A minibinder for ribulose-phosphate 3-epimerase

The surface that the binder covered on ribulose-phosphate 3-epimerase from Lactobacillales was made largely of loops, bordered by helices and a short stretch of strand. It mixed exposed aromatic and aliphatic side chains with acidic and basic ones. Every structure and outcome here was computed, and none of the binding was checked by experiment.

Target sequence: MTHHIFPSILDADPKILNDLLRMFEMQHLKGIHIDIMDGNYVPSFGFNERFVKWLSRETNLYLDLHLMVSSPEKYVDKFVEAGASAITVHSDCNEDLYYLITKINSLGIDSGIALNPGFSPESIKYLLPLIRRVLVMTTCPGRVGQNISIMSQKVNWLDKKRKNGNLNYRIAVDGGITSSNIQTFMCANCDDFVSGSYIVKSKTPRENLKKLLRVTDNG

Starting binder, 64 residues: MTEGEKDALFLALYYVLRNADEFFEKYGATPEEQERLRQLGRDYFADVDAMDELGDYVDYLMNK

This is the structural model for those sequences.
């Protein structure tokens, strides 16, 4: 199973953002993680479709969008047109997940569902055959917090479910991922690892990224 | 404004919104001013054409 590090650029200083994108390309990363926050689902703001369109001009990296948005249906088309490679919606958004996932799929975009820390993956079991990714939040969305290591139990459950059912979704984690905790999720058979400030706010972003890659490349 | 200058502008505005509490403390924003900026942020999320109004208000707060 191939593993991927998806740097989150939410906390990146705009002055160094292009340098970070070049470094990610030089490290042959599949893509980057883009946090979309509407100020309603969470009290914080992230990027809108203008930023995604700018990114699609600046890089060919896979654009992995994470919609922390209360009512995502009305924005999905805009993000696809802007250049999204994947769209992940939260399981507790205001809209019908079955409808949203089938809409995203019909647009030819990889679909995903994010699960907040208190949310059981069993609640989405009938959607698992239809999605390309489950994003297990290991912090509360849109908040600063320490990695919640017990979320590896959700990763393990999802891995067993896909193996038993011959399902093809990938399992990703997002929240406080560093070189000191990534092995916990590797051991649970997580595929993809979102890491933000550990990489982009470091004095040595390249070295911190390489620390993560050593674990995932050797695991 | 060139496309590069527009890009620099919206990136700066996003960084302000992302770090709004630090911005409010630095420039002494009142509770009413804080709520106004947050609403302009929600308006900009909903409509990219609202960027100029957001930018004007950020500039006001920085120069009051």

The binder laid its first helix along target L10, P14, F47, F51 and W54, while its third helix faced target residues 36 to 40 and Y75. Each round mutated the best design so far, called the parent, and was compared with it. Mutations always refer to the binder, and because they came in groups, explanations for any one of them are inferences.

Round 1 introduced L11->R and Y44->D, and the modelled interaction became much weaker. The arginine kept the leucine's contact with target F51 and reached W54, but it brought a charge onto an aromatic patch. The short aspartate all but lost the tyrosine's contact with target N48. Either could have been costly.

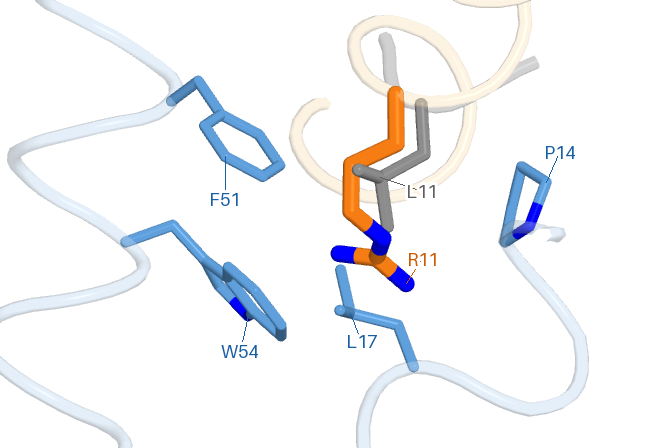
L11->R near target P14, L17, F51 and W54, with the old side chain gray, the new one orange and the target's residues blue. Each close-up shows one of several predicted models, with close polar atoms joined by dashes; the text follows the consensus of the predictions, so the two can differ.

With D7->A and F10->W in round 2, the modelled interaction weakened. Alanine still touched target W54 but could not keep the salt bridge to R57. Tryptophan lay against target R50 without the phenylalanine's contact to F51, suggesting that the larger ring fitted this spot less well.

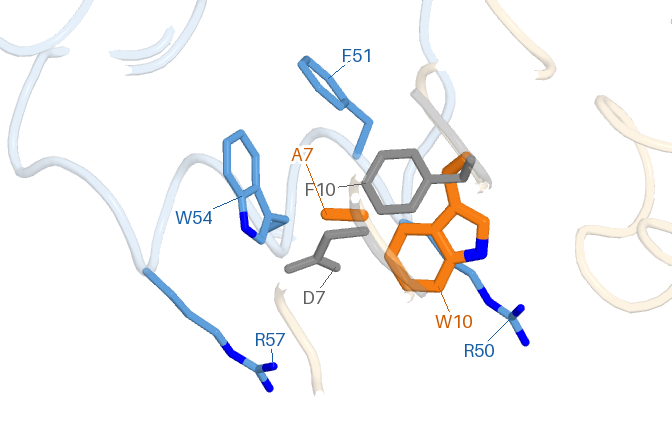
F10->W and D7->A beside target R50, F51, W54 and R57.

Round 3 paired R38->H with M51->Q and gave a weaker modelled interaction. The arginine had only grazed target P43 and F45, whereas histidine rested against that F45. Glutamine brushed target R50, where methionine had made no lasting contact. These small changes did not explain the decline.

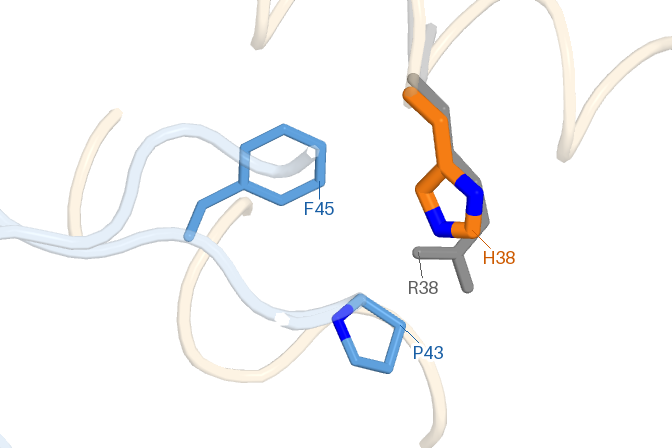
R38->H next to target P43 and F45.

Y14->M and R18->F, in round 4, weakened the modelled interaction. Methionine kept the tyrosine's contact with target F47 but let go of G46. Phenylalanine lay against target L10, D11 and M37, replacing the arginine's salt bridge to D11 with a nonpolar ring, probably a poor partner for a carboxylate.

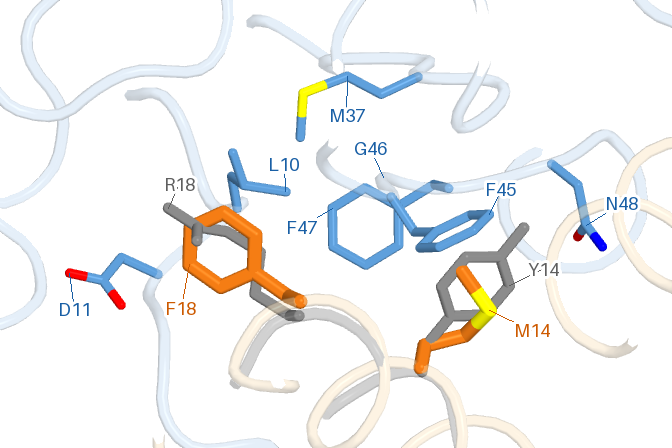
R18->F and Y14->M among target L10, D11, M37, G46 and F47.

Round 5 tried Y14->L and A46->M, for a weaker modelled interaction. Leucine retained target G46 and F47 and added F45, while methionine reached target I36, D38, Y75 and F79, well beyond the alanine. However, binder D7 lost target W54 and R57, and binder F10 moved off R50. The added bulk may have shifted the binder out of position.

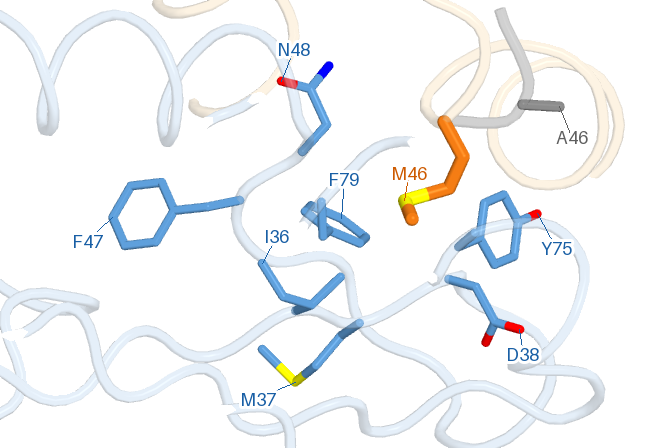
A46->M with target I36, D38, Y75 and F79.

In round 6, F10->M and A50->L made the modelled interaction stronger. Methionine kept the contacts with target R50 and F51 and added W54, perhaps because a flexible chain followed this surface better than either ring had. Binder position 50 had no consistent target contact before or after, though nearby V48 now met target R50. Both mutations were carried into the new parent.

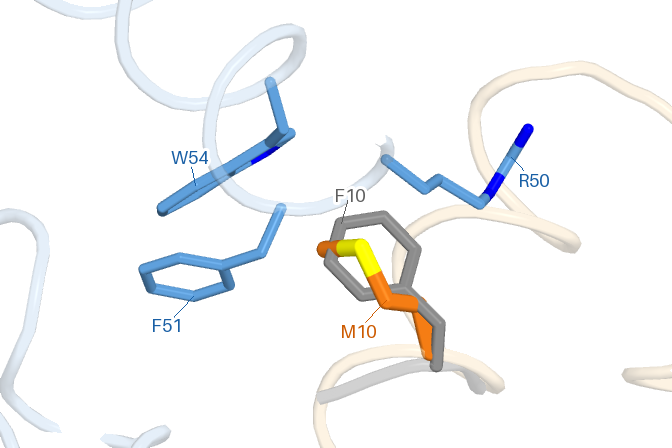
F10->M against target R50, F51 and W54.

Round 7 combined R18->Y, R38->G and Y44->N, and the modelled interaction was far weaker. The variant could not be placed reliably on the target, so its contacts were unknown. The mutations removed the side chains that had paired with target D11 and leaned on target F45 and N48, and glycine may also have loosened the third helix.

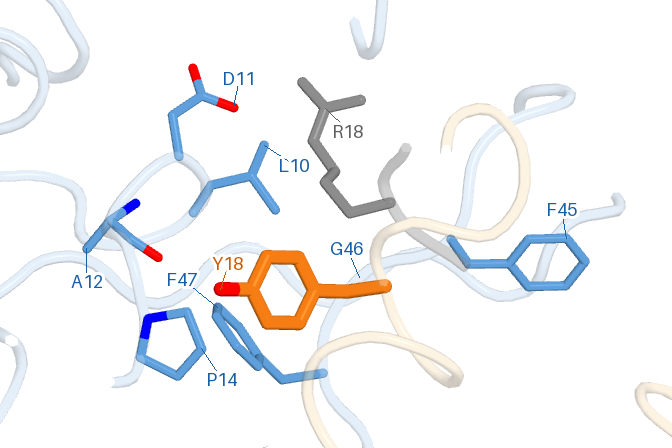
R18->Y, with the variant overlaid on the parent's pose, near target L10, D11 and F45.

The modelled interaction strengthened with L11->F and Y15->E in round 8. Leucine had been touching target F51 and W54, and phenylalanine extended this to P14, plausibly filling the nonpolar patch more completely. Glutamate kept the tyrosine's contact with target P14. Elsewhere, binder Y44 traded packing against target N48 for a hydrogen bond to it. This variant became the parent.

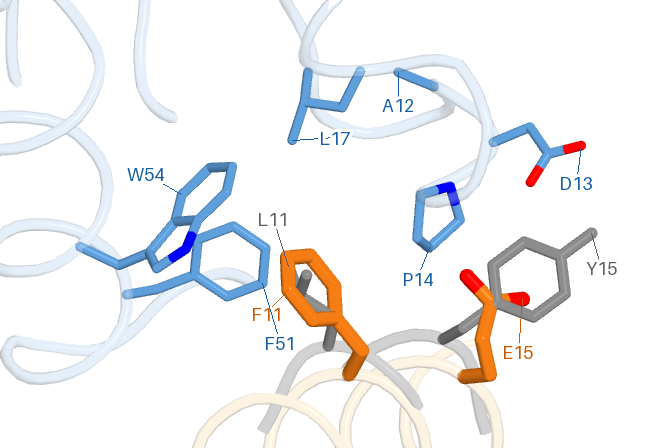
L11->F and Y15->E near target D13, P14, F51 and W54.

Round 9 brought K6->N and R18->F, leaving a much weaker modelled interaction. The predicted placement was too uncertain to read new contacts from. In the parent, the lysine had only skimmed target R50, but the arginine lay against target L10, formed a salt bridge with D11 and hydrogen-bonded to the backbone of target F45. Phenylalanine could make neither polar interaction, so it was the likelier cause.

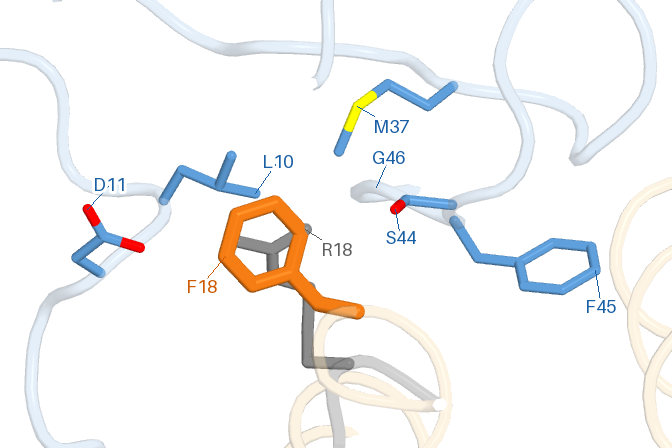
R18->F beside target L10, D11 and F45.

After K6->E and V48->L in round 10, the modelled interaction was essentially unchanged. The glutamate formed a salt bridge with target R50, but binder E3 switched from that arginine to R57, so the charges were partly just changing partners. Leucine covered target E49 and R50 as valine had. Neither mutation was kept.

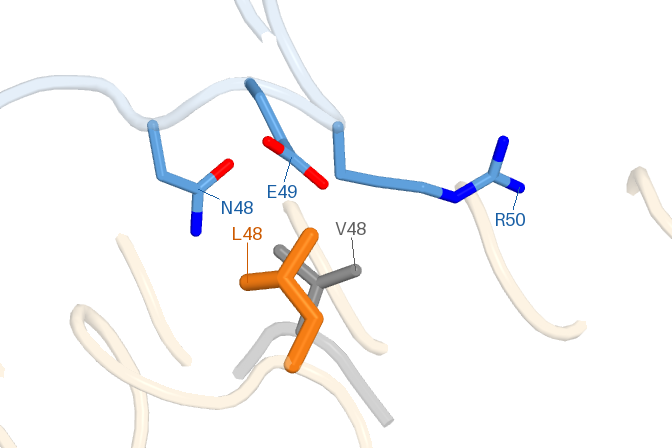
V48->L alongside target N48, E49 and R50.

Round 11 made R18->K and R42->I, and the modelled interaction got weaker. Lysine hydrogen-bonded to the backbone of target L10 but lost the links to target D11 and the F45 backbone. Positive charge alone apparently did not replace arginine's longer reach and forked tip. Isoleucine stayed on target G39 and F45 but lost N40.

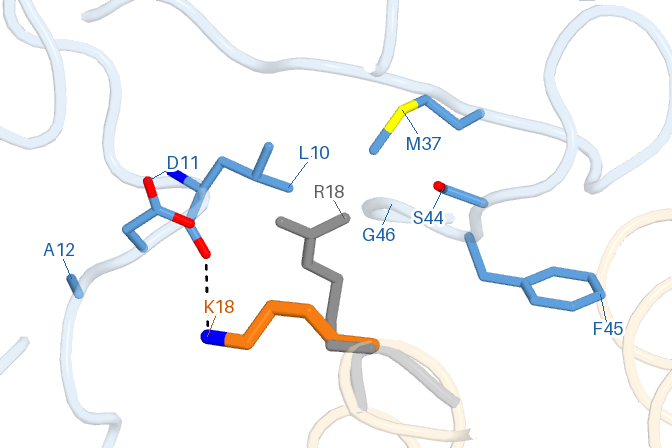
R18->K among target L10, D11 and F45.

F11->W and F45->L sharply weakened the modelled interaction in round 12. Tryptophan kept target P14 and F51 and reached target L17 and F47, but both it and binder M10 lost W54. Binder F45 had occupied a pocket formed by target I36, M37, D38, N48, V69, Y75 and F79, and leucine fell short of M37, V69 and F79. One side chain was probably too large for its site and the other too small.

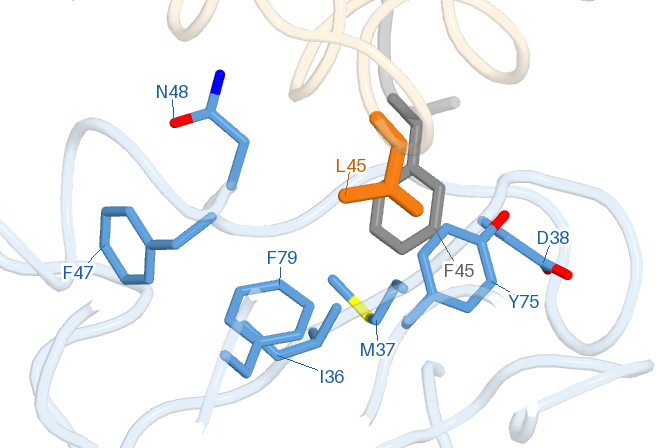
F45->L with target I36, M37, D38, N48, Y75 and F79.

Round 13 tested F11->M with E53->R and yielded a weaker modelled interaction. Methionine touched target P14, F51 and W54 just as phenylalanine had, though it lacked a flat face to set against their rings. Position 53 stayed clear of the target. Binder M10 lost target W54, binder R42 lost G39 and N40, and binder E15 came close to the like charge of D13, so the cost may have been spread across the interface.

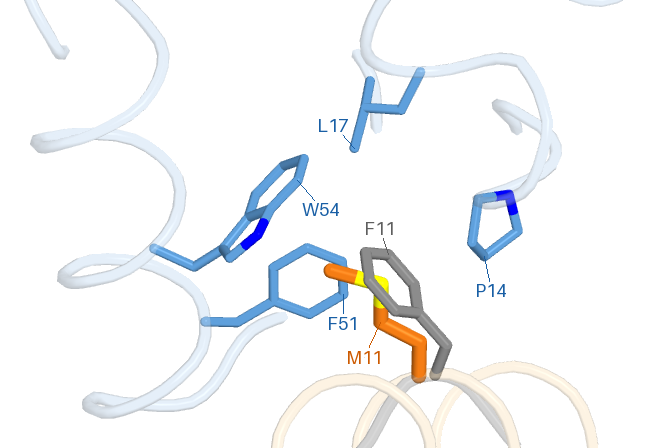
F11->M near target P14, L17, F51 and W54.

K6->R and R42->K, in round 14, left the modelled interaction about where it had been. The new arginine put its positive charge near target R50. Lysine gave up target G39 but kept target N40 and F45 and added a hydrogen bond to N40, which suggested that either long basic side chain could serve there. The parent was retained.

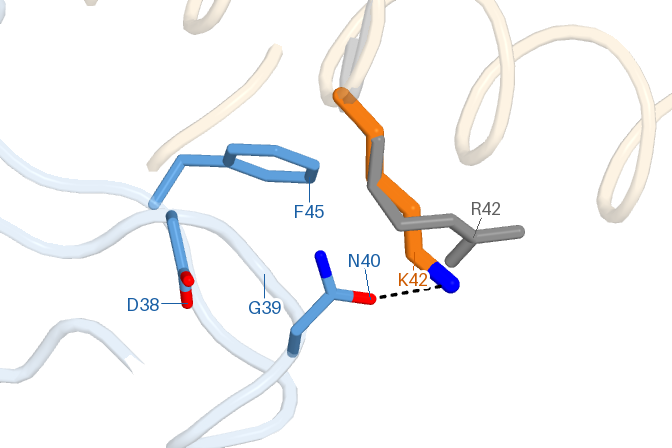
R42->K by target G39, N40 and F45.

Round 15 used Y14->H and V48->M, with no clear change in the modelled interaction. Histidine preserved the tyrosine's hydrogen bond to the backbone of target L10 and its contacts with G46 and F47, losing F51. A polar ring could apparently do what methionine and leucine could not. The methionine at position 48 moved off target E49 and R50 onto N48. These mutations were not carried forward.

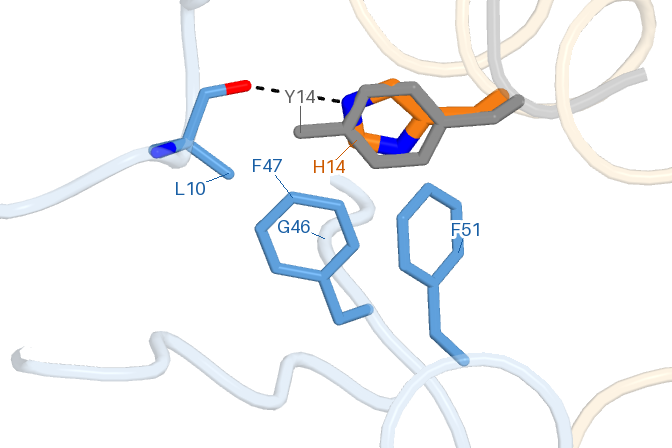
Y14->H near target L10, G46, F47 and F51.

With R38->Y and M51->E in round 16, the modelled interaction became far weaker. Tyrosine only brushed target F45, much like the arginine, and glutamate lost the methionine's faint contact with R50. Farther away, binder M10 lost target W54, binder E15 lost P14, and binder Y44 lost its hydrogen bond to N48. The local contacts did not account for so large an effect.

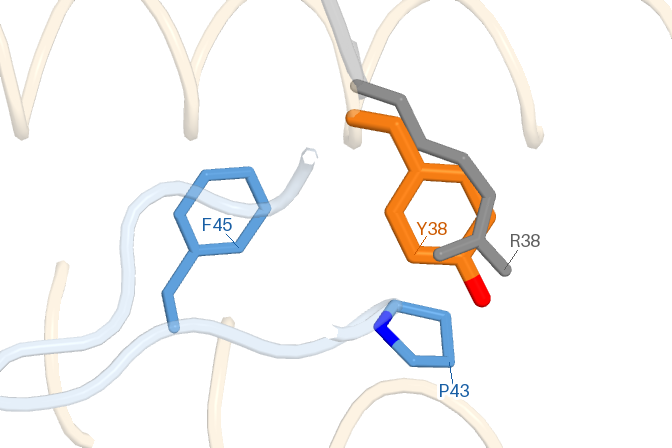
R38->Y next to target P43 and F45.

Round 17 joined L17->F to A46->Y and greatly weakened the modelled interaction. Phenylalanine rested on target F45 as leucine had. Tyrosine met target Y75 and hydrogen-bonded to D38 and N40, but the alanine's backbone hydrogen bond to K78 disappeared. Binder Y14 also left target L10 and G46 for N48. As in round 5, a larger residue at position 46 came with a rearranged first-helix interface, hinting at limited room.

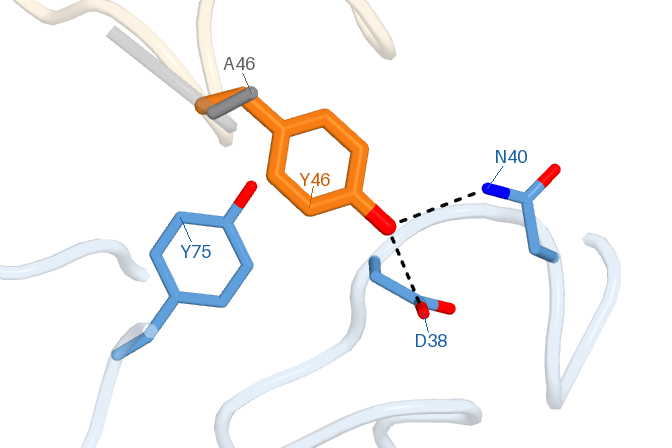
A46->Y with target D38, N40 and Y75.

A12->F, L37->F and D47->N gave a stronger modelled interaction in round 18. None of these positions made sustained contact with the target before or after. Binder V48 gained target N48, while binder E15 approached the like charge of D13. The contacts did not explain the gain, although the mutations may have steadied the binder's own fold. All three were kept.

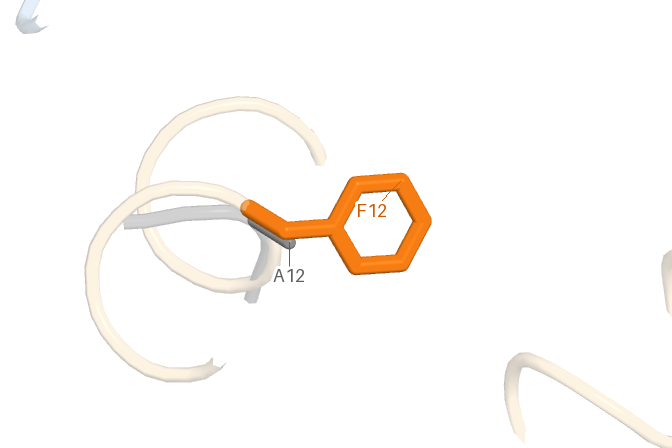
A12->F, with no target residue close enough to be drawn.

That variant was the best overall, carrying F10->M, L11->F, A12->F, Y15->E, L37->F, D47->N and A50->L. Its modelled interaction was far stronger than that of the starting binder, and its interface was predicted with confidence.

Final binder: MTEGEKDALMFFLYEVLRNADEFFEKYGATPEEQERFRQLGRDYFANVDLMDELGDYVDYLMNK

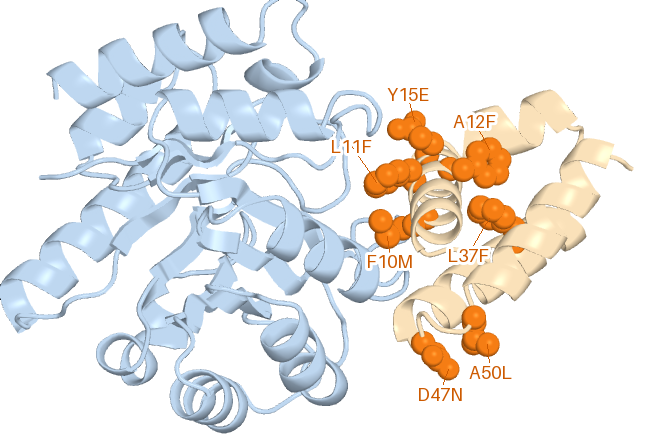
The whole final complex, with the target pale blue, the binder pale orange and the side chains that differ from the start as orange spheres.

For this target, the predictions favored well-fitted nonpolar side chains on the first helix: methionine at binder position 10 over target R50, F51 and W54, and phenylalanine at 11 over P14, F51 and W54. They favored a ring that could hydrogen-bond at 14, tyrosine or histidine, and arginine at 18 to join target D11 and the F45 backbone. In the best design, binder E3 and D7 paired with target R50, and binder L17 rested on target F45.

On the third helix, the predictions favored phenylalanine at binder position 45 in the pocket by target Y75 and F79, a small alanine at 46, tyrosine at 44 against target N48, and arginine or lysine at 42. Position 48 tolerated valine, leucine or methionine.

The modelled interaction was weaker in every variant that replaced binder R18, shortened Y44 or F45, enlarged A46, put tryptophan at 10 or 11, or put a charge at 11. It also weakened whenever binder R38 or M51 changed, despite their slight contacts. Each of these changes was tested alongside another, so the case for avoiding them was strongest where the pattern repeated, above all at R18.